# Mutating a nanobody against a thymidylate kinase-like protein

Our target was a thymidylate kinase-like domain-containing protein from Bacillaceae.

Target sequence: MEMIILEGNECCFKSTVASKLNEKLDYPIIKGSSFELAQCNNEELYKHFIEFAKNKNVIMDRFIYSNQVYATLYKDYAILTDTQRKSIEEMVFDKAKVYYLYAPDEVIKKRIKSRGDEYVELDMVSKISEMYEQVMFQSGLKLRMLDTNEMTSDEIVEVILADI

Starting nanobody, numbered sequentially along the chain: QVQLQESGGGLVQAGGSLRLSCTVSGRTSSKSAMGWFRQAAGKGREFVAAMESLRGYTYHTDSVKGRFTISKDSAKNTMYLQMNSLKPEDTAVYYCAHRGNLWNIKQPDKYDNWGQGTQVTVSS

Computed backbone of the complex, before any changes:
């Protein structure tokens, strides 16, 4: 019974890794960050994460850690409290494996530019990466940190499949 | 039971080099990690570098990347930390540690076995 949680900054292969895992495992991909969640107050947000936490044999494309990172930086999102995050971690403790996919900030910036995004906030890349490092260090779940500048998406998928 | 013994610490001037060794005894699994941590006076243990047994991936904290290199000699059951371009900020007691799995390898409170430590002092 598995809950594969993918976290990371822009252009760190999360969607690609999620898609490849879906093909190999036939686990549904569930997004833990969306326009609907961005509209929630704290109570609504917590209820959504409780429902996500009930899933098994799933790939989570972002989870409680994305909420903490982006809500801390962008002030216009509701944020889970420390107690709420720990409660969610306890609910998923026995099934969850967290994969933080990262790259050096300059690599991320180059990937964003190659993608051709006109309105990407390049100056936020470093702030997001720094916040992710702090947030992930405090995680109470099984965690791997995987460098996407040193590993391909296929290699990352193979590591994840070997862990389950 | 895994037992660890560090050696190679000492006093060195800024810009100098040291190589730390960690001799490992006891059984380790193919899905384990070995790490180096350091503790400056009055501070907690912080992650320096680690190596996975299974695939040989290595990890280094940002402040030591490019200066420190973790390696091992399987025939001698010894892990090394080559420390180049040393700075006064690198002054600490250095510990090697063993983690019986591949999870949370940057978190010192998750490691199962620890050496006694070796002092590294970098003078200005």
């Amino acid at each position: 019974m598995e809950m594969i949680i993918l976290e990371g900054n822009e252009c760190c292969f999360k969607s690609t890794v999620a898609s490849k895992l879906n093909e190999k495992l036939d686990y549904p991909i569930i997004k833990g960050s969306s326009f609907e969640l961005a509209q929630c107050n704290n109570e609504e947000l917590y209820k959504h994460f409780i429902e996500f936490a009930k899933n098994k044999n799933v790939i989570m494309d972002r989870f409680i850690y994305s909420n903490q990172v982006y809500a801390t930086l962008y002030k216009d999102y509701a944020i889970l409290t420390d107690t709420q995050r720990k409660s969610i971690e306890e609910m998923v403790f026995d099934k969850a494996k967290v994969y933080y996919l990262y790259a050096p900030d300059e690599v991320i910036k180059k990937r964003i530019k190659s993608r051709g995004d006109e309105y990407v906030e390049l100056d936020m890349v470093s702030k997001i990466s720094e916040m992710y490092e702090q947030v992930m260090f405090q995680s109470g779940l099984k965690l791997r940190m995987l460098d996407t500048n040193e590993m391909t998406s296929d290699e990352i998928v193979e590591v994840i499949l070997a862990d389950i | 039971q895994v037992q660890l013994q560090e050696s190679g610490g000492g006093l060195v001037q800024a810009g100098g080099s040291l190589r730390l060794s960690c001799t490992v005894s006891g059984r380790t699994s193919s899905k384990s990690a070995m790490g180096w941590f350091r503790q400056a006076a009055g501070k907690g243990r912080e992650f320096v570098a680690a190596m996975e047994s299974l695939r040989g991936y290595t990890y280094h904290t940002d402040s030591v990347k490019g200066r420190f290199t973790i390696s091992k000699d399987s025939a001698k059951n010894t892990m090394y930390l080559q420390m180049n371009s040393l700075k006064p900020e690198d002054t600490a007691v250095y510990y090697c540690a063993h983690r019986g799995n591949l999870w949370n390898i940057k978190q010192p409170d998750k490691y199962d076995n620890w050496g006694q430590g070796t002092q590294v002092t970098v003078s200005s």

Every structure and every outcome here was a computer prediction, and none was measured.

## Y59M

We began in the nanobody's CDR2 with Y59M, which was predicted to be strongly deleterious. Tyr59 had only grazed the target's Arg144 and Met145, yet with methionine there, no reliable complex emerged. Such light contact hardly explained the loss, though a flexible chain may have been a poor substitute for a rigid ring.

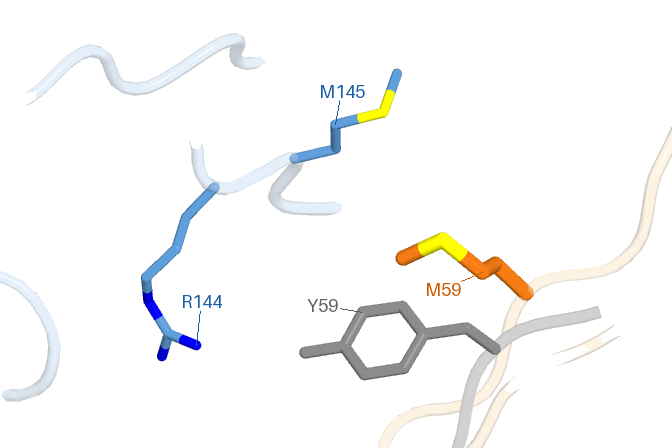
Y59M near the target's Arg144 and Met145, with the old side chain in gray, the new one in orange and target residues in blue. Only one of the repeated predictions is pictured each time, with dashes for its possible hydrogen bonds; some don't hold up in repeat predictions, and the text doesn't count them.

## Y59F/L102H

Y59F/L102H was expected to reduce affinity sharply. Position 59 lost its hydroxyl, while in CDR3 a polar histidine replaced Leu102, which had rested against the target's Arg144. The candidate found no convincing binding position. Histidine may have suited the hydrocarbon stretch of that arginine poorly, but this pair alone could not tell us which mutation mattered.

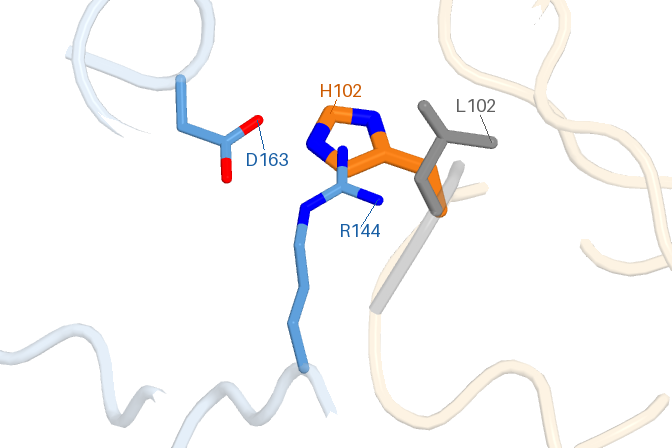
L102H beside the target's Arg144 and Asp163.

## L54K

The CDR2 mutation L54K was predicted to be neutral. Neither leucine nor lysine kept up a contact with the target, which probably explains why trading a hydrophobic side chain for a charged one made so little difference. The starting design remained the running best.

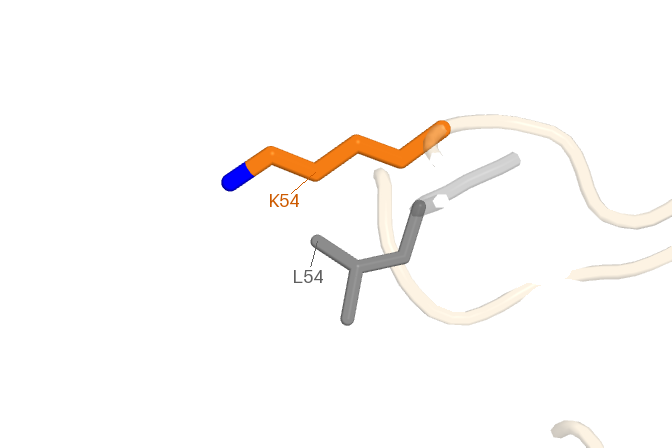
L54K, with no target residue near enough to be drawn.

## K31D/Y59K

For K31D/Y59K, the prediction was a large reduction in affinity. Lys31, in CDR1, had brushed the target's Ala162, and aspartate reversed its charge. Lysine at 59 removed the ring and brought a positive charge near the target's Arg144. Either change could have been why the complex was no longer modelled with confidence.

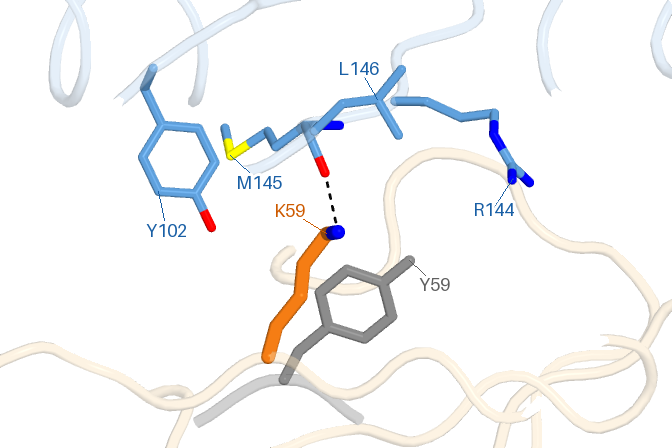
Y59K with the target's Tyr102, Arg144, Met145 and Leu146.

## N104T

Back in CDR3, N104T was predicted to be highly deleterious. Asn104 had hydrogen-bonded to the backbone of the target's Leu141, and its own backbone had paired with that of the target's Leu143. With threonine, no dependable arrangement appeared. This shorter, branched side chain probably could not reproduce the reach of the asparagine amide.

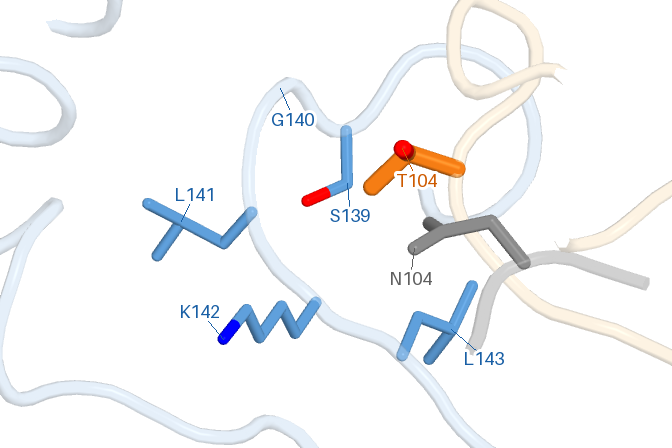
N104T against the target segment from Ser139 to Leu143.

## N104D

N104D, too, was expected to reduce affinity greatly, and it gave no trustworthy complex. Consider how similar these residues are: aspartate has nearly the shape of asparagine, but it is charged and its side chain cannot normally donate a hydrogen bond. The likely lesson was that the target backbone around Leu141 needed a neutral donor.

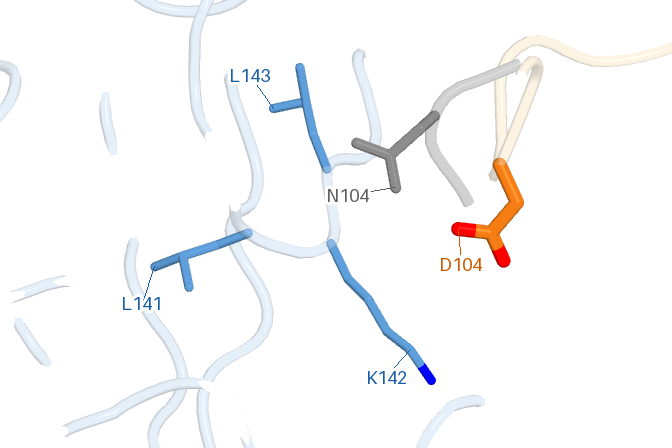
N104D beside the target's Leu141, Lys142 and Leu143.

## L54K/K106G

L54K/K106G was expected to enhance affinity substantially. Position 54 again stayed clear of the target. In CDR3, Lys106 had lain against the target's Met145, whereas glycine only skimmed the target's Phe137.

The gains came elsewhere. The nanobody's Tyr59 now packed on Met145, and in its framework, Phe47 met Phe137 and Thr61 hydrogen-bonded to the target's Glu133. Because L54K alone had been predicted to be neutral, K106G was the likely cause. Removing a long, charged side chain may have let the nanobody settle closer to this hydrophobic patch. Both mutations were carried forward in the new running best.

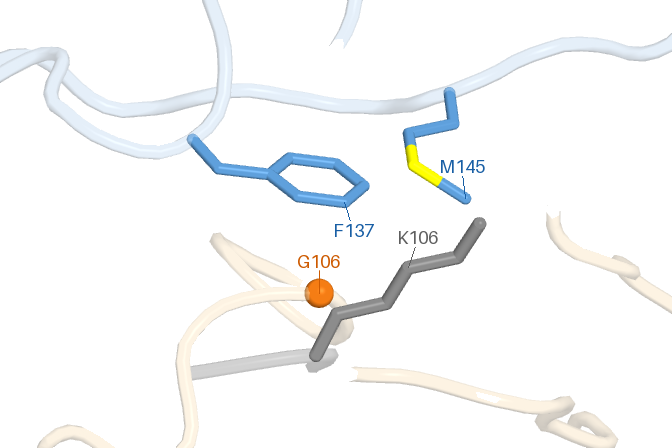
K106G with the target's Phe137 and Met145.

## Y59L

On this new background, Y59L was predicted to be strongly deleterious. Tyrosine had packed on the target's Met145, and leucine reached both Met145 and the target's Tyr102. The contacts alone therefore did not account for the result. Together with the methionine candidate, it suggested that a hydrophobic side chain was not enough and that a flat ring mattered.

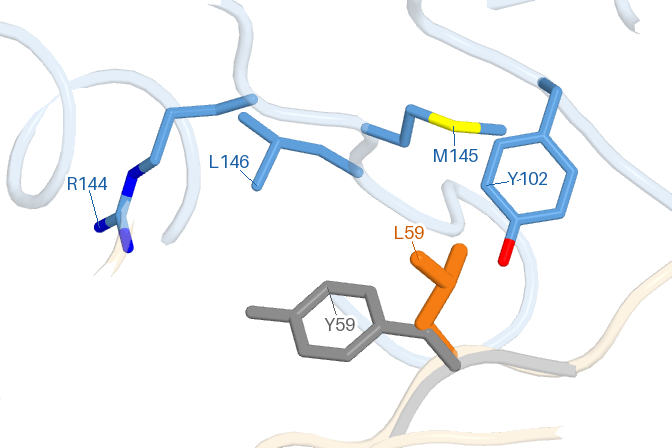
Y59L among the target's Tyr102, Arg144, Met145 and Leu146.

## Y59E

A steep reduction in affinity was expected from Y59E. The tyrosine packing on the target's Met145 gave way to a carboxylate, and the candidate could not be placed reliably. Glutamate lacked the ring, and burying its charge beside a methionine would probably have been costly.

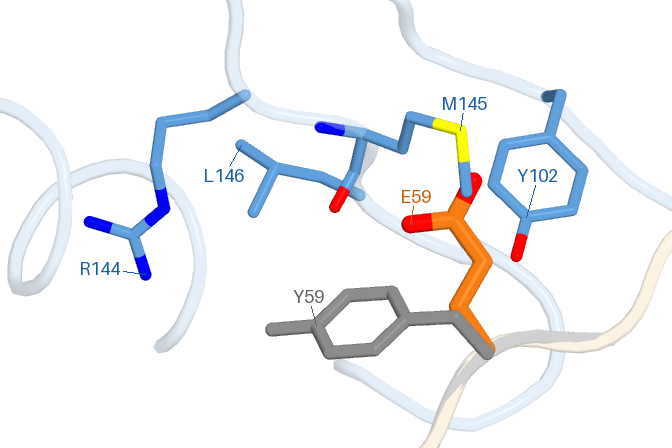
Y59E laid onto the earlier design's pose, near the target's Tyr102, Arg144, Met145 and Leu146.

## N104F

N104F was predicted to be severely deleterious. In the running best, Asn104 hydrogen-bonded to the backbone of the target's Leu141 and Leu143 and also leaned on Leu143. Phenylalanine kept the backbone pairing with Leu143 and spread across the target's Leu141, Lys142 and Leu143, but the side-chain hydrogen bonds were gone. Extra packing apparently could not replace them.

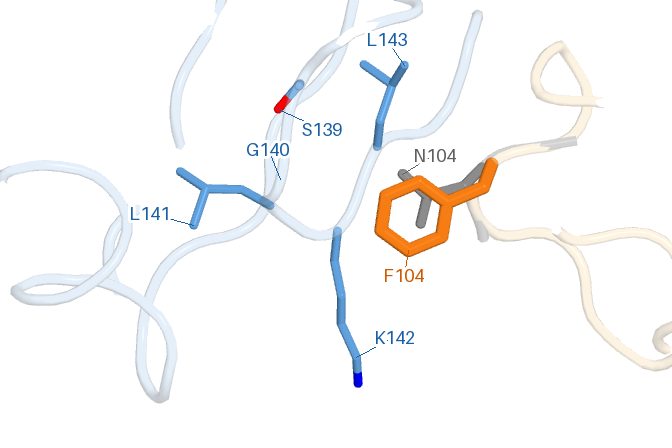
N104F along the target segment from Ser139 to Leu143.

## Y59F

Y59F by itself was predicted to be neutral, so the running best kept its tyrosine. Phenylalanine preserved the packing on the target's Met145 and also met the target's Tyr102. In this background the ring seemed to be what counted, and the hydroxyl was dispensable. That cast suspicion on L102H in the earlier pair, although that pair had been built on the starting design.

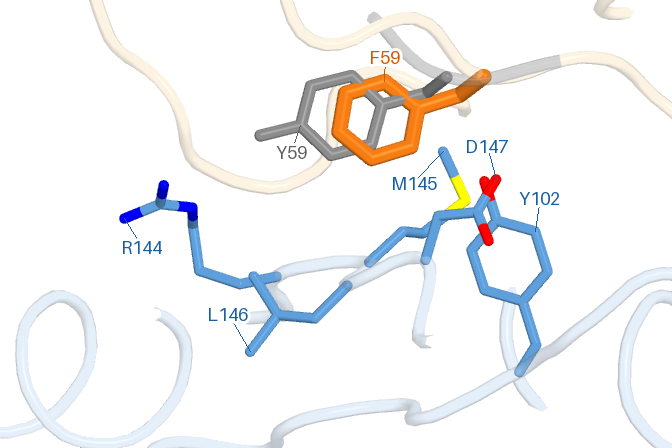
Y59F with the target's Tyr102 and its stretch from Arg144 to Asp147.

## W103H

The CDR3 mutation W103H was expected to reduce affinity drastically. Trp103 had nestled among the target's Lys97, Tyr99, Lys142, Leu143, Arg144 and Asp163. With histidine, no credible complex formed in the prediction. A broad indole can lie against both aromatic rings and the long stems of lysine and arginine, and the smaller, more polar imidazole probably left this site underfilled.

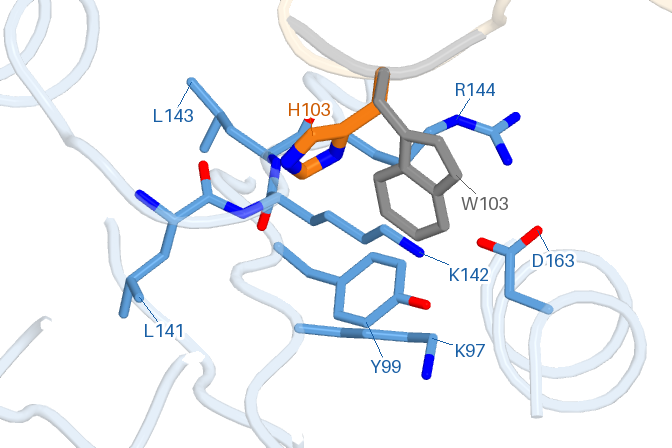
W103H laid onto the earlier design's pose, amid the target's Lys97, Tyr99, Lys142, Leu143, Arg144 and Asp163.

## Q107I

Q107I was predicted to be deleterious, though less so than W103H. Gln107, in CDR3, had packed on the target's Phe137 and hydrogen-bonded to the backbone of the target's Phe137 and Ser139. Isoleucine retained the packing but lost the bonds. Here again, exposed target backbone seemed to favor an amide partner.

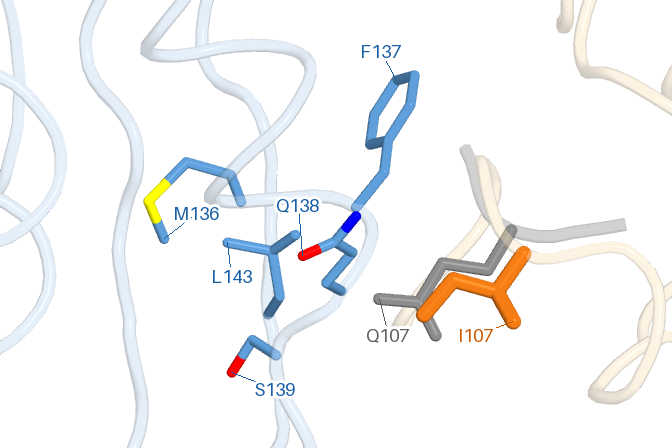
Q107I next to the target's Met136, Phe137, Gln138, Ser139 and Leu143.

## T58Y

In CDR2, T58Y was expected to leave affinity about unchanged. Thr58 had hydrogen-bonded to the target's Glu150, while tyrosine made only glancing contact with the target's Tyr102. Meanwhile, the nanobody's Tyr59 gained a hydrogen bond to the target's Glu133 and packing on its Phe137, and the nanobody's Ile105 reached the target's Met145. Gains and losses may have cancelled, and the mutation was not kept.

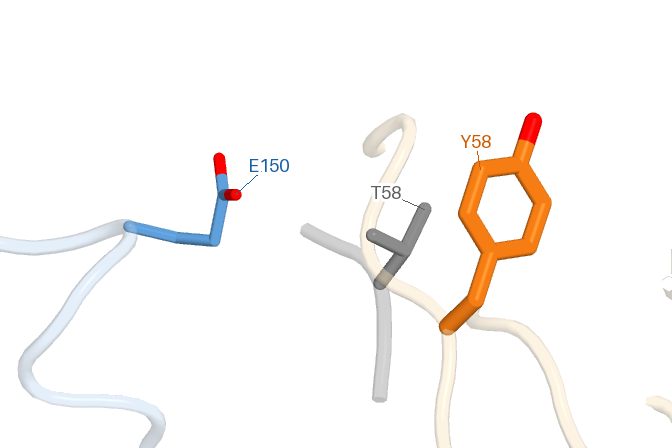
T58Y near the target's Glu150.

## T58A

T58A was predicted to be beneficial. Alanine also gave up the bond to the target's Glu150, but its backbone hydrogen-bonded to the target's Tyr102. Next door, the nanobody's Tyr59 bonded to the target's Glu133 and packed on both Glu133 and Phe137, while the nanobody's Asn104 lost its packing on the target's Leu143.

Notice that both replacements of Thr58 let Tyr59 engage the target's helix. Perhaps releasing Glu150 allowed that shift, with only the small alanine also letting the backbone approach Tyr102. T58A joined the running best.

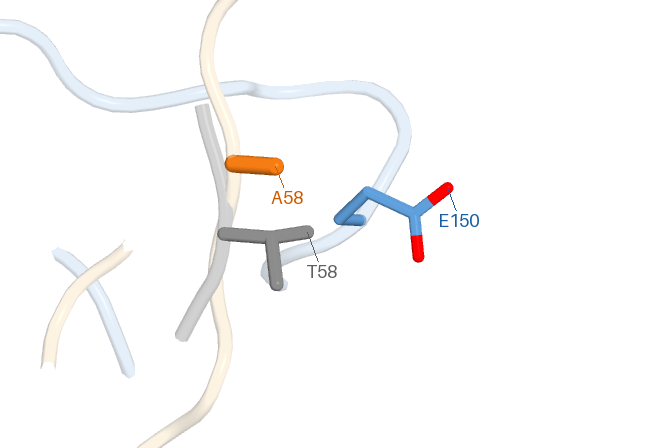
T58A near the target's Glu150.

## R55V/N104E

R55V/N104E was expected to reduce affinity by a wide margin. Arg55, in CDR2, had lightly touched the target's Met151 and Val159, and valine made no lasting contact. Glutamate at 104 kept hydrogen bonding with the target's Leu143 backbone and packed on its Lys142, but lost the bond to Leu141. The nanobody's Gln107 also stopped packing on the target's Phe137. The earlier results at 104 made N104E a plausible cause, but the two mutations were not separated.

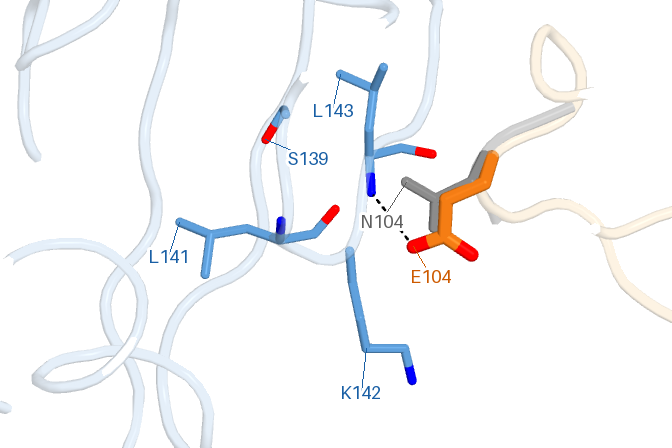
N104E with the target's Ser139, Leu141, Lys142 and Leu143.

## Y59F/I105D

Y59F/I105D was predicted to be highly deleterious. Phenylalanine held on to the packing with the target's Tyr102, Glu133, Phe137 and Met145, but could not hydrogen-bond to Glu133. In CDR3, Ile105 had packed on Met145, which aspartate scarcely reached. A new contact between the nanobody's Tyr57 and the target's Val159 did not compensate.

It is tempting to blame a charge placed beside methionine. But Y59F had been predicted to be neutral before the Glu133 bond appeared, so either mutation could have contributed here.

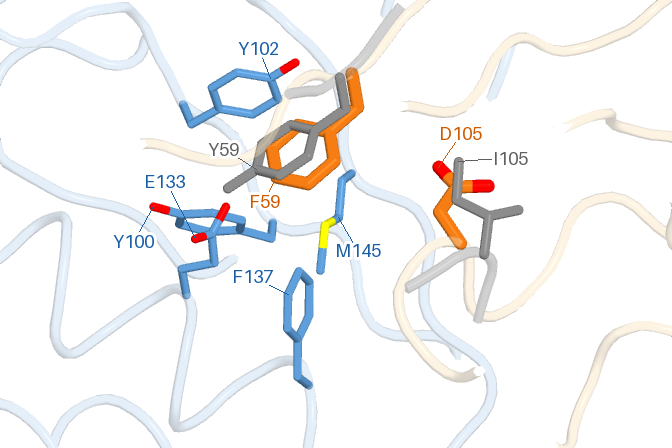
Y59F/I105D with the target's Tyr100, Tyr102, Glu133, Phe137 and Met145.

## Y57S

Y57S was expected to enhance affinity, and it became the running best. Tyr57, in CDR2, had packed on the target's Glu150 and Met151, whereas serine made only faint contact with Glu150. The nanobody's Arg55 now settled onto Met151. Removing the bulky ring may have made room for it, though the contacts did not fully explain the gain.

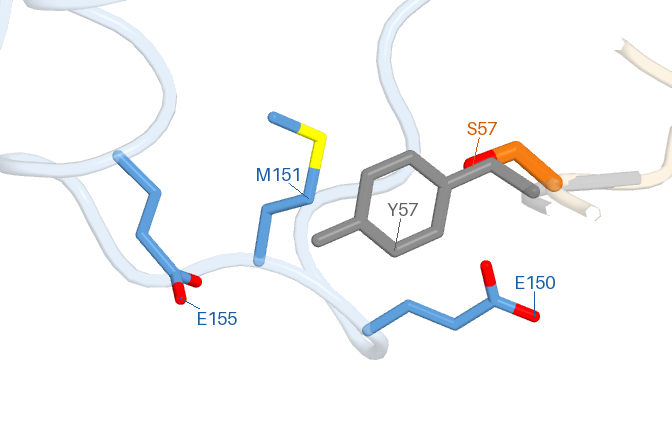
Y57S beside the target's Glu150, Met151 and Glu155.

## The resulting design

The best design overall carried L54K/Y57S/T58A/K106G. It was expected to enhance affinity greatly over the starting nanobody, and its interface was modelled with confidence.

Final sequence: QVQLQESGGGLVQAGGSLRLSCTVSGRTSSKSAMGWFRQAAGKGREFVAAMESKRGSAYHTDSVKGRFTISKDSAKNTMYLQMNSLKPEDTAVYYCAHRGNLWNIGQPDKYDNWGQGTQVTVSS

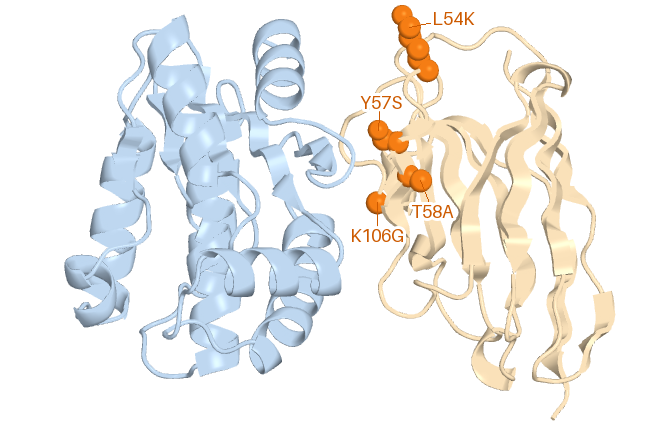
The whole final complex, with the target in pale blue, the nanobody in pale orange and the side chains that differ from the start as orange spheres.

## What this target wanted from a binder

The predictions favored a CDR3 anchored along the target's Leu141 to Arg144. That meant a large aromatic, Trp103, in the site lined by the target's Lys97, Tyr99 and Arg144, with neutral amides, Asn104 and Gln107, bonding to exposed target backbone. The nanobody's Glu52 formed a salt bridge with Arg144, though it was never varied, and its Leu102 packed on the same arginine.

Around the target's Phe137 and Met145, the predictions favored an aromatic ring at nanobody position 59, supported by the hydrophobic Phe47 and Ile105. The nanobody's Tyr59 and Thr61 supplied hydroxyls to the target's Glu133. Small residues were favored at 57, 58 and 106, apparently because they let other residues fit better. Position 54 tolerated either leucine or lysine.

The changes to avoid, by these predictions, were removing the ring at 59, shrinking Trp103 and replacing either amide. Polar or charged residues at 102 and 105 were suspect, but were tried only in pairs. One possible strain went untested: the nanobody's Asp62 bonded through its backbone to the target's Glu133, but sat near the like charges of the target's Asp105 and Glu130.